# Reshaping a minibinder for a restriction endonuclease-like domain

The target was a restriction endonuclease type II-like domain-containing protein from Micromonosporaceae.

Target sequence: MTDFQRAVHRRLTAAGLRAVPQFRIGNFKVDFMIATPDGRRLAVECDGDSYHGAEAFAHDLRRQAILERVGNCVFVRLRASVFHRDPDAAMRPVWERAEELGLIVTSRADT

Starting binder sequence: QLSPEEEERERIRRAFRRRFRRFPGGDSEAEVDAEYRAVMRALRREFPDFFAGLPEEALEELAQ

Modelled complex:
Amino acid sequence: MTDFQRAVHRRLTAAGLRAVPQFRIGNFKVDFMIATPDGRRLAVECDGDSYHGAEAFAHDLRRQAILERVGNCVFVRLRASVFHRDPDAAMRPVWERAEELGLIVTSRADT
Amino acid sequence: QLSPEEEERERIRRAFRRRFRRFPGGDSEAEVDAEYRAVMRALRREFPDFFAGLPEEALEELAQ
């Protein structure tokens, strides 16, 4: 695991989420998978998000589509640069998806 | 603060997600690949400069 992946893993664990690293779904692996009670999966990807050209980007779009539709994943992608600048803000989409999936309950649900 | 290249990729990713959901597919990889190919043809027209170096044949190879 990279330092970025380890830092994300610590935050997932601190939030009480059981993240399985390097989880295999078919021929693909996701950086972290968190199972949900209804069979959906929260997939968290830790990307360097570097420029790789149109072919690599198109391949990644296909990969995500298969993981979402065949693998029943709700997909969240984190960029290393965004995370290192403001890790709490970078993790917010993860918490939002986890709440939607019933994995966590926010203490601010009084809105 | 995203770079111009990162902003373009985010626009394309959003366009993919909007279009992809328009073609209801099954759970099979073949059905996803068929929808993926249709959406990618539309994105090639919407973002021609980004996809100029990626011929349609290369997209077909990705979808097998």
């Amino acid at each position: 695991m990279t330092d970025f992946q380890r830092a994300v893993h610590r935050r997932l664990t601190a939030a009480g989420l059981r993240a399985v690293p390097q989880f295999r779904i078919g021929n693909f692996k996701v950086d972290f998978m968190i199972a949900t009670p209804d069979g959906r999966r929260l997939a968290v990807e830790c990307d360097g998000d570097s420029y790789h050209g149109a072919e690599a980007f198109a391949h990644d779009l296909r990969r995500q589509a298969i993981l979402e539709r065949v693998g029943n994943c709700v997909f969240v992608r984190l960029r290393a640069s965004v995370f290192h600048r403001d890790p709490d803000a970078a993790m917010r989409p993860v918490w939002e998806r986890a709440e939607e999936l019933g994995l966590i309950v926010t203490s601010r649900a009084d809105t | 603060q995203l770079s111009p290249e990162e902003e373009e990729r985010e626009r394309i990713r959003r366009a993919f997600r909007r279009r992809f959901r328009r073609f209801p597919g099954g759970d099979s990889e073949a059905e996803v690949d068929a929808e993926y190919r249709a959406v990618m043809r539309a994105l090639r027209r919407e973002f021609p400069d980004f996809f100029a170096g990626l011929p349609e044949e290369a997209l077909e190879e990705l979808a097998q």

All structures and effects on binding described here were computed from models of the complex, not measured.

## 1. F23→E/P24→Q/V32→T/E35→A

Binder loop residues F23 and P24 grazed target R69. On helix 2, V32 rested against target A65, I66 and R69, and E35 formed a salt bridge with R69.

Together, the swaps were predicted to diminish binding sharply. The candidate could not be placed reliably on the target. Making a nonpolar contact more polar while removing a neighboring charge pair may have undermined this patch.

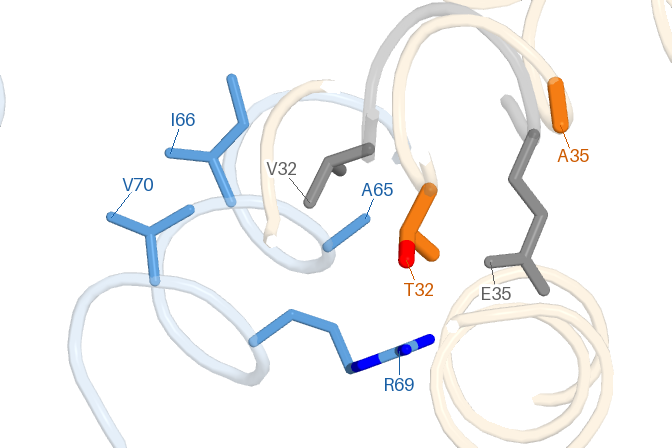
V32→T/E35→A laid onto the earlier pose near target A65, I66, R69 and V70, with old side chains gray, new ones orange and target residues blue. The close-ups each come from a single predicted structure, whose polar contacts are dashed; the text goes by what most predictions agree on, which may be fewer bonds.

## 2. F23→M/D33→N/Y36→E

Binder F23 lay at the fringe of target R69. On helix 2, D33 paired with target R62, while Y36 lay against target L61 and R62 and hydrogen-bonded to the backbone of A58.

A large drop in binding was predicted. M23 settled against R69, but N33 had no salt bridge and E36 kept only the R62 contact. Losing both a charge pair and the ring's broad coverage probably outweighed the gain.

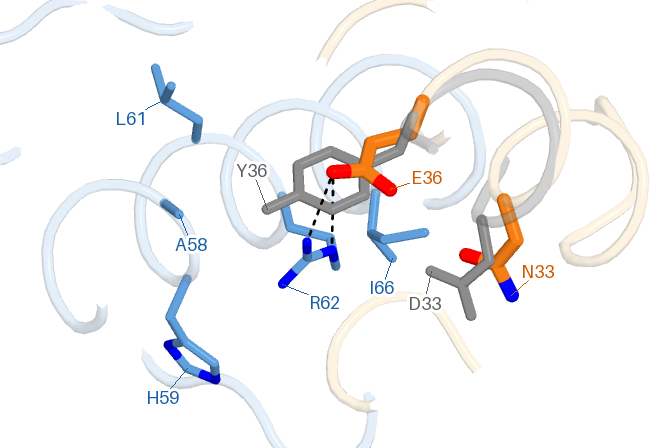
Y36→E/D33→N beside target A58, L61 and R62.

## 3. F20→L

Binder F20, on helix 1, leaned against target A65 and R69.

This single swap was predicted to boost binding, and the candidate became the running best. L20 gave up A65 but stayed against R69 and gained a backbone hydrogen bond with it. The smaller side chain may have let R69 approach the binder's main chain.

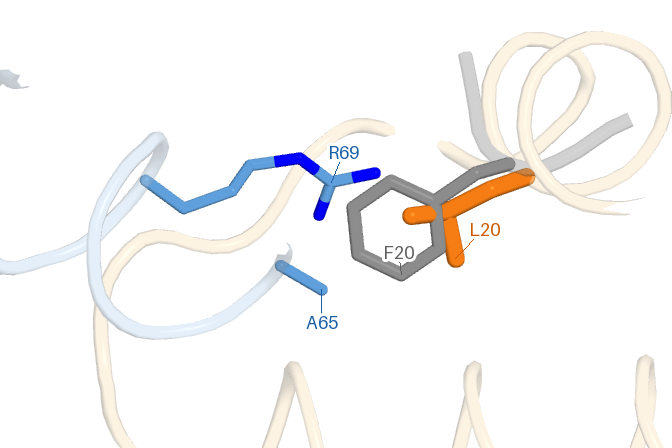
F20→L beside target A65 and R69.

## 4. R13→D/V32→D/Y36→W/L54→Y

Binder R13, on helix 1, formed a salt bridge with target D60, hydrogen-bonded to Q64 and touched F57, L61 and R77. Binder V32 and Y36 gripped the target helix from A58 to R69, and the binder's loop residue L54 covered target A54 and E55.

Predicted binding diminished greatly, and no dependable pose emerged. Plausible causes included an aspartate facing the target's acidic D60 and another replacing a nonpolar contact.

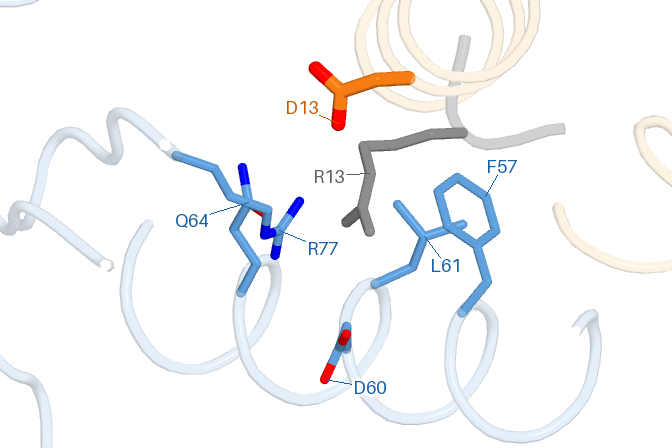
R13→D with target F57, D60, L61, Q64 and R77.

## 5. I12→L/D33→N/Y36→L/L54→T

Binder I12, on helix 1, touched target F57. Binder D33 and Y36 both engaged target R62, and binder L54 met target A54 and E55.

The set was predicted to diminish binding severely, leaving the pose uncertain. Asparagine lacks aspartate's charge and leucine lacks tyrosine's hydroxyl, so two polar links were presumably lost, although the four swaps could not be judged separately.

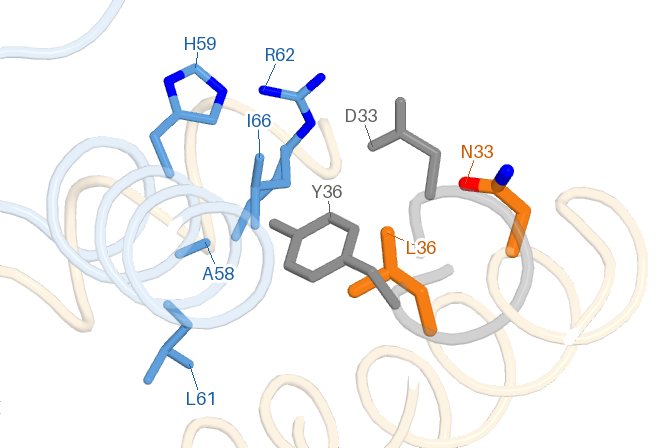
Y36→L/D33→N laid onto the earlier pose near target A58, L61 and R62.

## 6. L2→E/E6→Y/R13→Y/D33→Y

Near the binder's N-terminus, L2 and E6 lay against target R79. Binder R13 and D33 made salt bridges with target D60 and R62, respectively.

The candidate was predicted to diminish binding. E2 found a salt bridge with target R85, Y6 stayed on R79, and Y13 still hydrogen-bonded to target Q64. However, the bridges from positions 13 and 33 vanished, as did that from binder E29 to R62. Neutral rings seemed poor substitutes for these charge pairs.

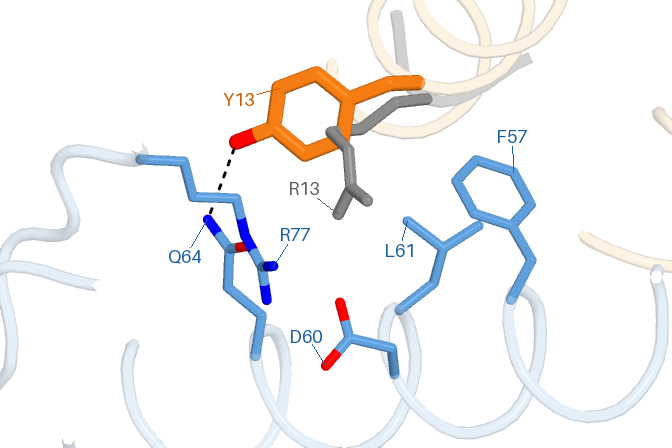
R13→Y near target D60, L61 and Q64.

## 7. Q1→E/R13→D/F16→M/S28→L

Binder Q1 hydrogen-bonded to target R85, and R13 paired with target D60. On helix 1, F16 covered target L61 and A65, while loop residue S28 skimmed target V70.

Here the swaps were predicted to diminish binding steeply, and the model gave no trustworthy arrangement. R13→D had also appeared in candidate 4, making repulsion from D60 a reasonable but unisolated suspect.

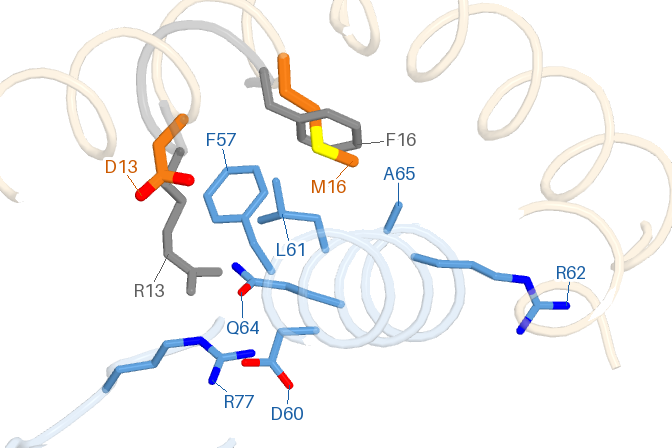
R13→D/F16→M near target D60, L61, Q64 and A65.

## 8. L2→P/R9→Y/M40→L

Binder L2 touched target R79. On helix 1, R9 lay against target F57 and hydrogen-bonded to the backbone of target H52. On helix 2, M40 reached target A58 and L61.

Binding was predicted to diminish. Y9 met target Y51 and F57 and bonded to the backbone of G53, but P2 made no lasting contact and L40 no longer reached L61. Those losses may have outweighed what the ring supplied.

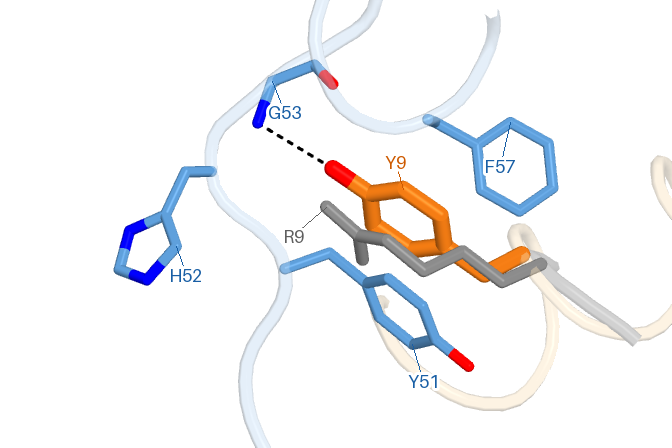
R9→Y among target Y51, H52, G53 and F57.

## 9. E5→R

Binder E5, early in helix 1, had no persistent contact with the target.

Reversing its charge left predicted binding essentially unchanged, and the swap was not kept. R5 found no stable partner either, which probably explained the indifference.

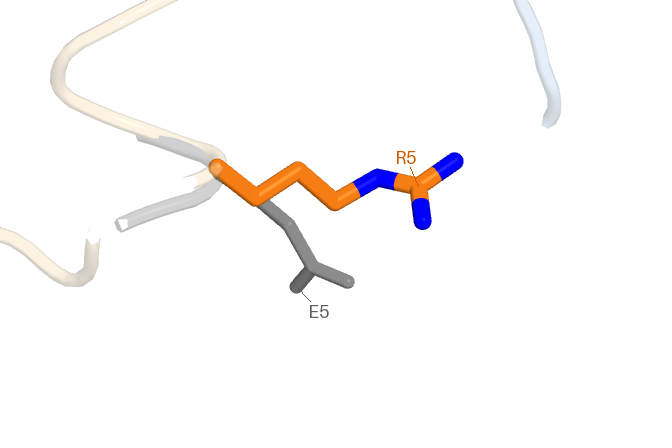
E5→R, with no target residue close enough to draw.

## 10. R17→K/L59→M/L62→I

Binder R17, on helix 1, formed a salt bridge with target E68. On binder helix 3, L59 brushed target A58, and L62 brushed target H59 and R62.

The trio was predicted to boost binding, and all three swaps entered the running best. I62 nestled against target A58, H59 and R62, with a backbone hydrogen bond to R62. K17 lost the salt bridge and M59 had no consistent contact, so better seating at position 62 was the likeliest explanation, though it was never tested alone.

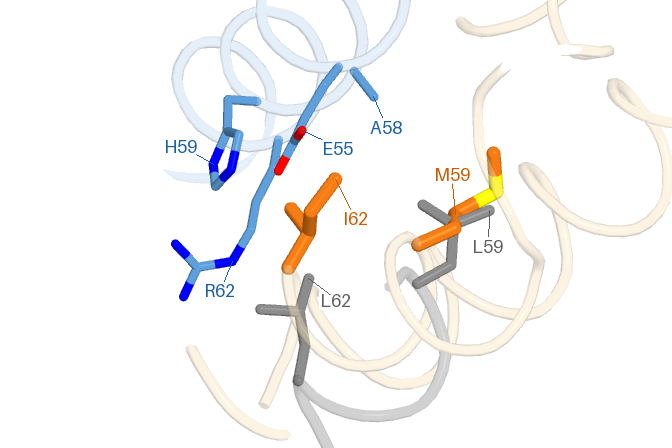
L62→I/L59→M near target A58, H59 and R62, with the old binder laid onto the new pose.

## 11. R9→L/S28→D/Y36→M

Binder R9 lay against target Y51 and F57, close to the like-charged R79. Binder S28 just reached target V70, and Y36 spanned target A58, L61 and R62.

These swaps were predicted to diminish binding substantially. L9 kept both aromatic contacts, and D28 had no regular partner. M36 retained only R62, while binder E29 and V32 slipped off target I66 and A65, respectively. Removing the tyrosine may have loosened helix 2 more widely.

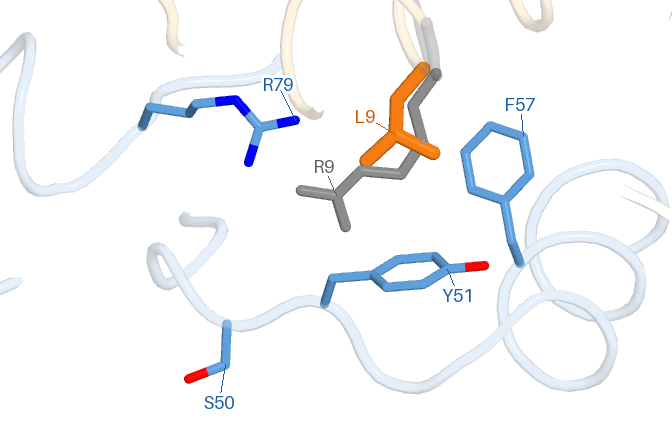
R9→L near target S50, Y51, F57 and R79.

## 12. L54→V

Binder L54, in the loop before helix 3, rested on target A54 and E55.

Shortening it was predicted to diminish binding. V54 kept only E55, and binder I62 lost its hold on target A58 and H59 and its hydrogen bond to R62. Despite some new contacts nearby, the result suggested that leucine's reach helped position helix 3.

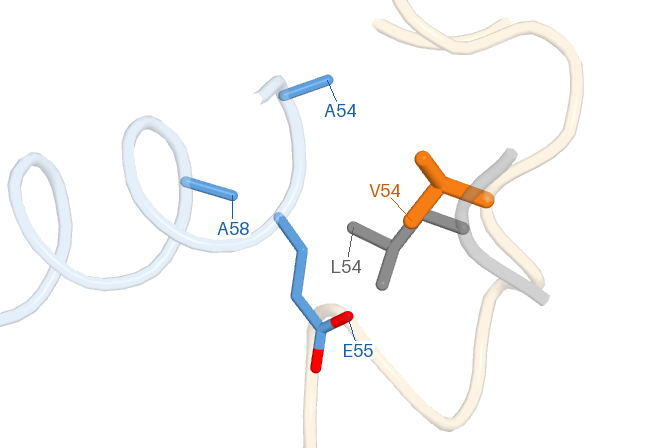
L54→V beside target A54, E55 and A58.

## 13. G26→A

Binder G26, in the loop between helices 1 and 2, made a backbone hydrogen bond with target R69.

The added methyl group made little difference to predicted binding, so the running best stood. A26 only grazed R69, but binder P24 picked up a backbone bond to it. The loop apparently had more than one way to hold this arginine.

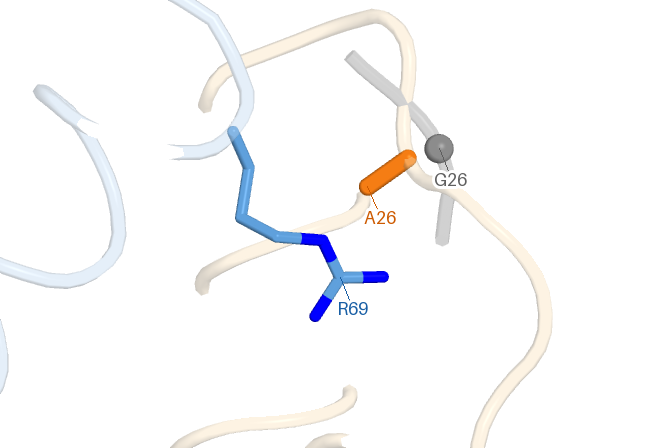
G26→A beside target R69.

## 14. E5→R/E6→Q/R9→E/D27→T

On binder helix 1, E5 skimmed target Y51, and E6 touched target R79 while sitting near the acidic D49. Binder R9 lay on target Y51 and F57, near R79. Binder loop residue D27 lightly touched target R69 and V70.

The combination was predicted to boost binding and became the running best. E9 formed a salt bridge with R79, hydrogen-bonded to the Y51 backbone and touched target S50 and F57. Q6 kept R79 without presenting a negative charge to D49, while R5 and T27 made only glancing contacts. Relieving two like-charge pairings probably helped, even though binder I62 lost its backbone bond to target R62.

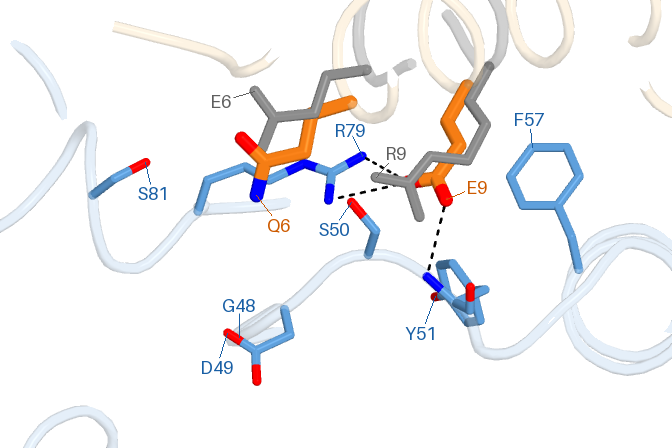
R9→E/E6→Q near target D49, S50, Y51, F57 and R79.

## 15. E9→R/G26→P/E57→A

Binder E9 paired with target R79, and G26 bonded through its backbone to target R69. Binder E57, on helix 3, had no enduring target contact.

The prediction was for diminished binding. R9 hydrogen-bonded to target Y51 and the H52 backbone, but the R79 salt bridge was gone. Binder positions 20 and 26 both lost their backbone bonds to R69, and A57 remained unengaged. Either the charge reversal or the rigid proline could have been responsible.

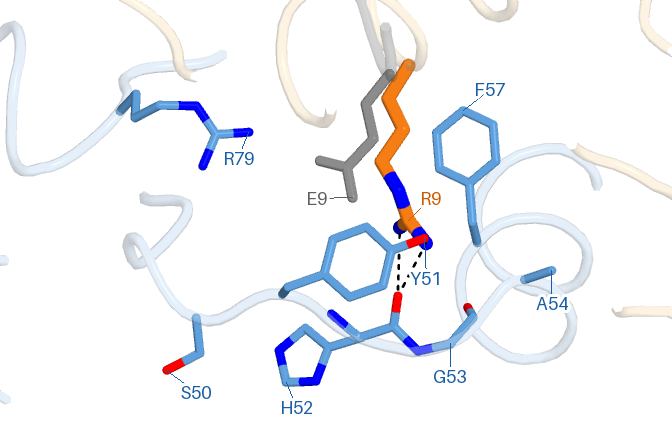
E9→R near target Y51, H52, F57 and R79.

## 16. S3→N/F16→Y/E35→K/L54→I

Binder S3, in the N-terminal loop, brushed target S50, and F16 covered target L61 and A65. Binder E35 paired with target R69, and L54 touched target A54 and E55.

Collectively, they were predicted to diminish binding. N3 lost its contact, I54 kept both of its partners, and Y16 traded A65 for a hydrogen bond to the L61 backbone. K35 put a positive charge beside R69, turning attraction into repulsion, which was perhaps the main cost.

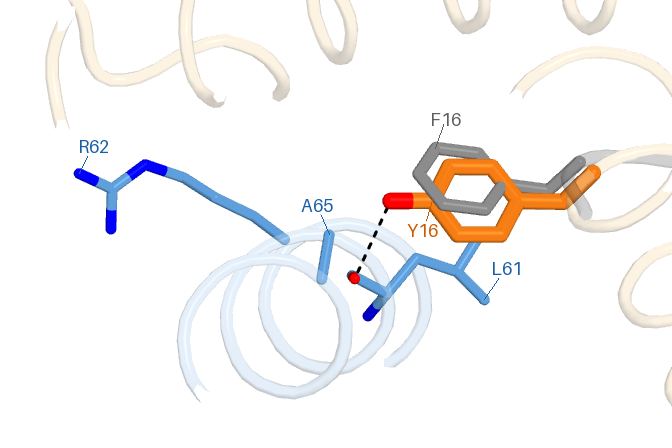
F16→Y beside target L61, R62 and A65.

## 17. L2→E/R13→Y/Y36→R

Binder L2 lay on target R79, R13 linked target D60 and Q64, and Y36 spanned target A58, L61 and R62.

A large loss of binding was predicted. E2 made only faint contacts, Y13 kept Q64 but not D60, and R36 faced the like-charged R62 without the A58 hydrogen bond. Candidate 6 shared the first two swaps and suffered less, which pointed toward position 36, although the two candidates also differed elsewhere.

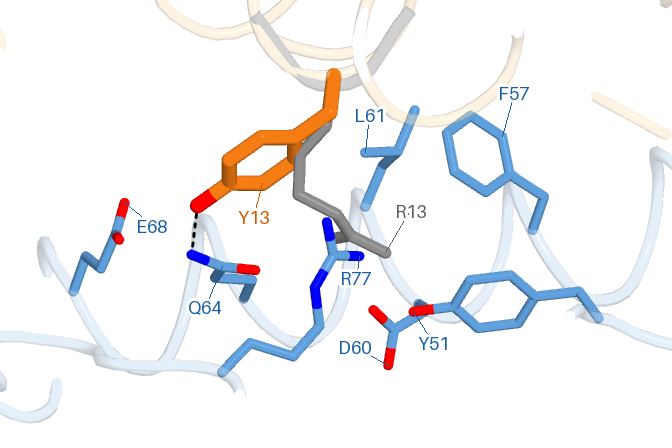
R13→Y near target F57, D60, L61 and Q64.

## What the target wants from a binder

The best design overall was candidate 14, carrying E5→R/E6→Q/R9→E/R17→K/F20→L/D27→T/L59→M/L62→I. It was predicted to bind far better than the starting design, with a confidently modelled interface.

Final binder sequence: QLSPRQEEEERIRRAFKRRLRRFPGGTSEAEVDAEYRAVMRALRREFPDFFAGLPEEAMEEIAQ

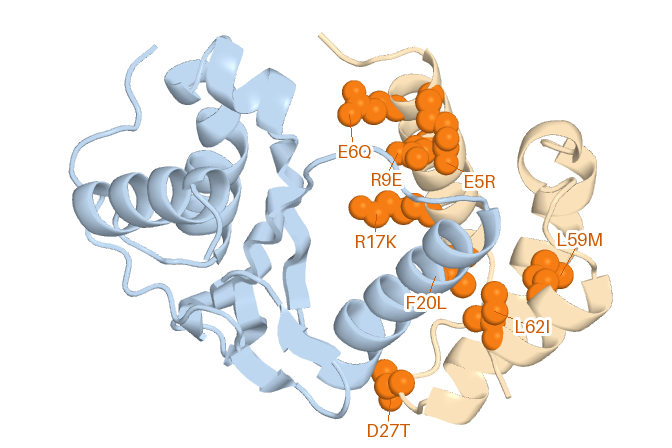
The whole final complex, with the target pale blue, the binder pale orange and side chains that differ from the start as orange spheres.

The predictions favored nonpolar coverage of the target helix from A54 to R69, supplied by binder I12, F16, V32, M40, F50, F51, L54 and I62. Single swaps supported leucine over phenylalanine at binder position 20 and over valine at 54. Binder Y36 combined ring contacts with a hydrogen bond to the target backbone. Every candidate replacing it fared far worse, though always alongside other swaps.

Around that core, the predictions favored complementary charges: binder R13 facing target D60, and acidic binder residues facing the target's arginines, with E9 and E10 at R79, E29 and D33 at R62, and E35 at R69. Neutral glutamine at binder position 6 appeared to suit the neighborhood of target D49.

Binder positions 5 and 26 tolerated arginine and alanine, respectively. The predictions argued against replacing binder R13 or Y36, shortening binder L54, neutralizing the acids on helix 2, or putting positive charges opposite target R62, R69 and R79.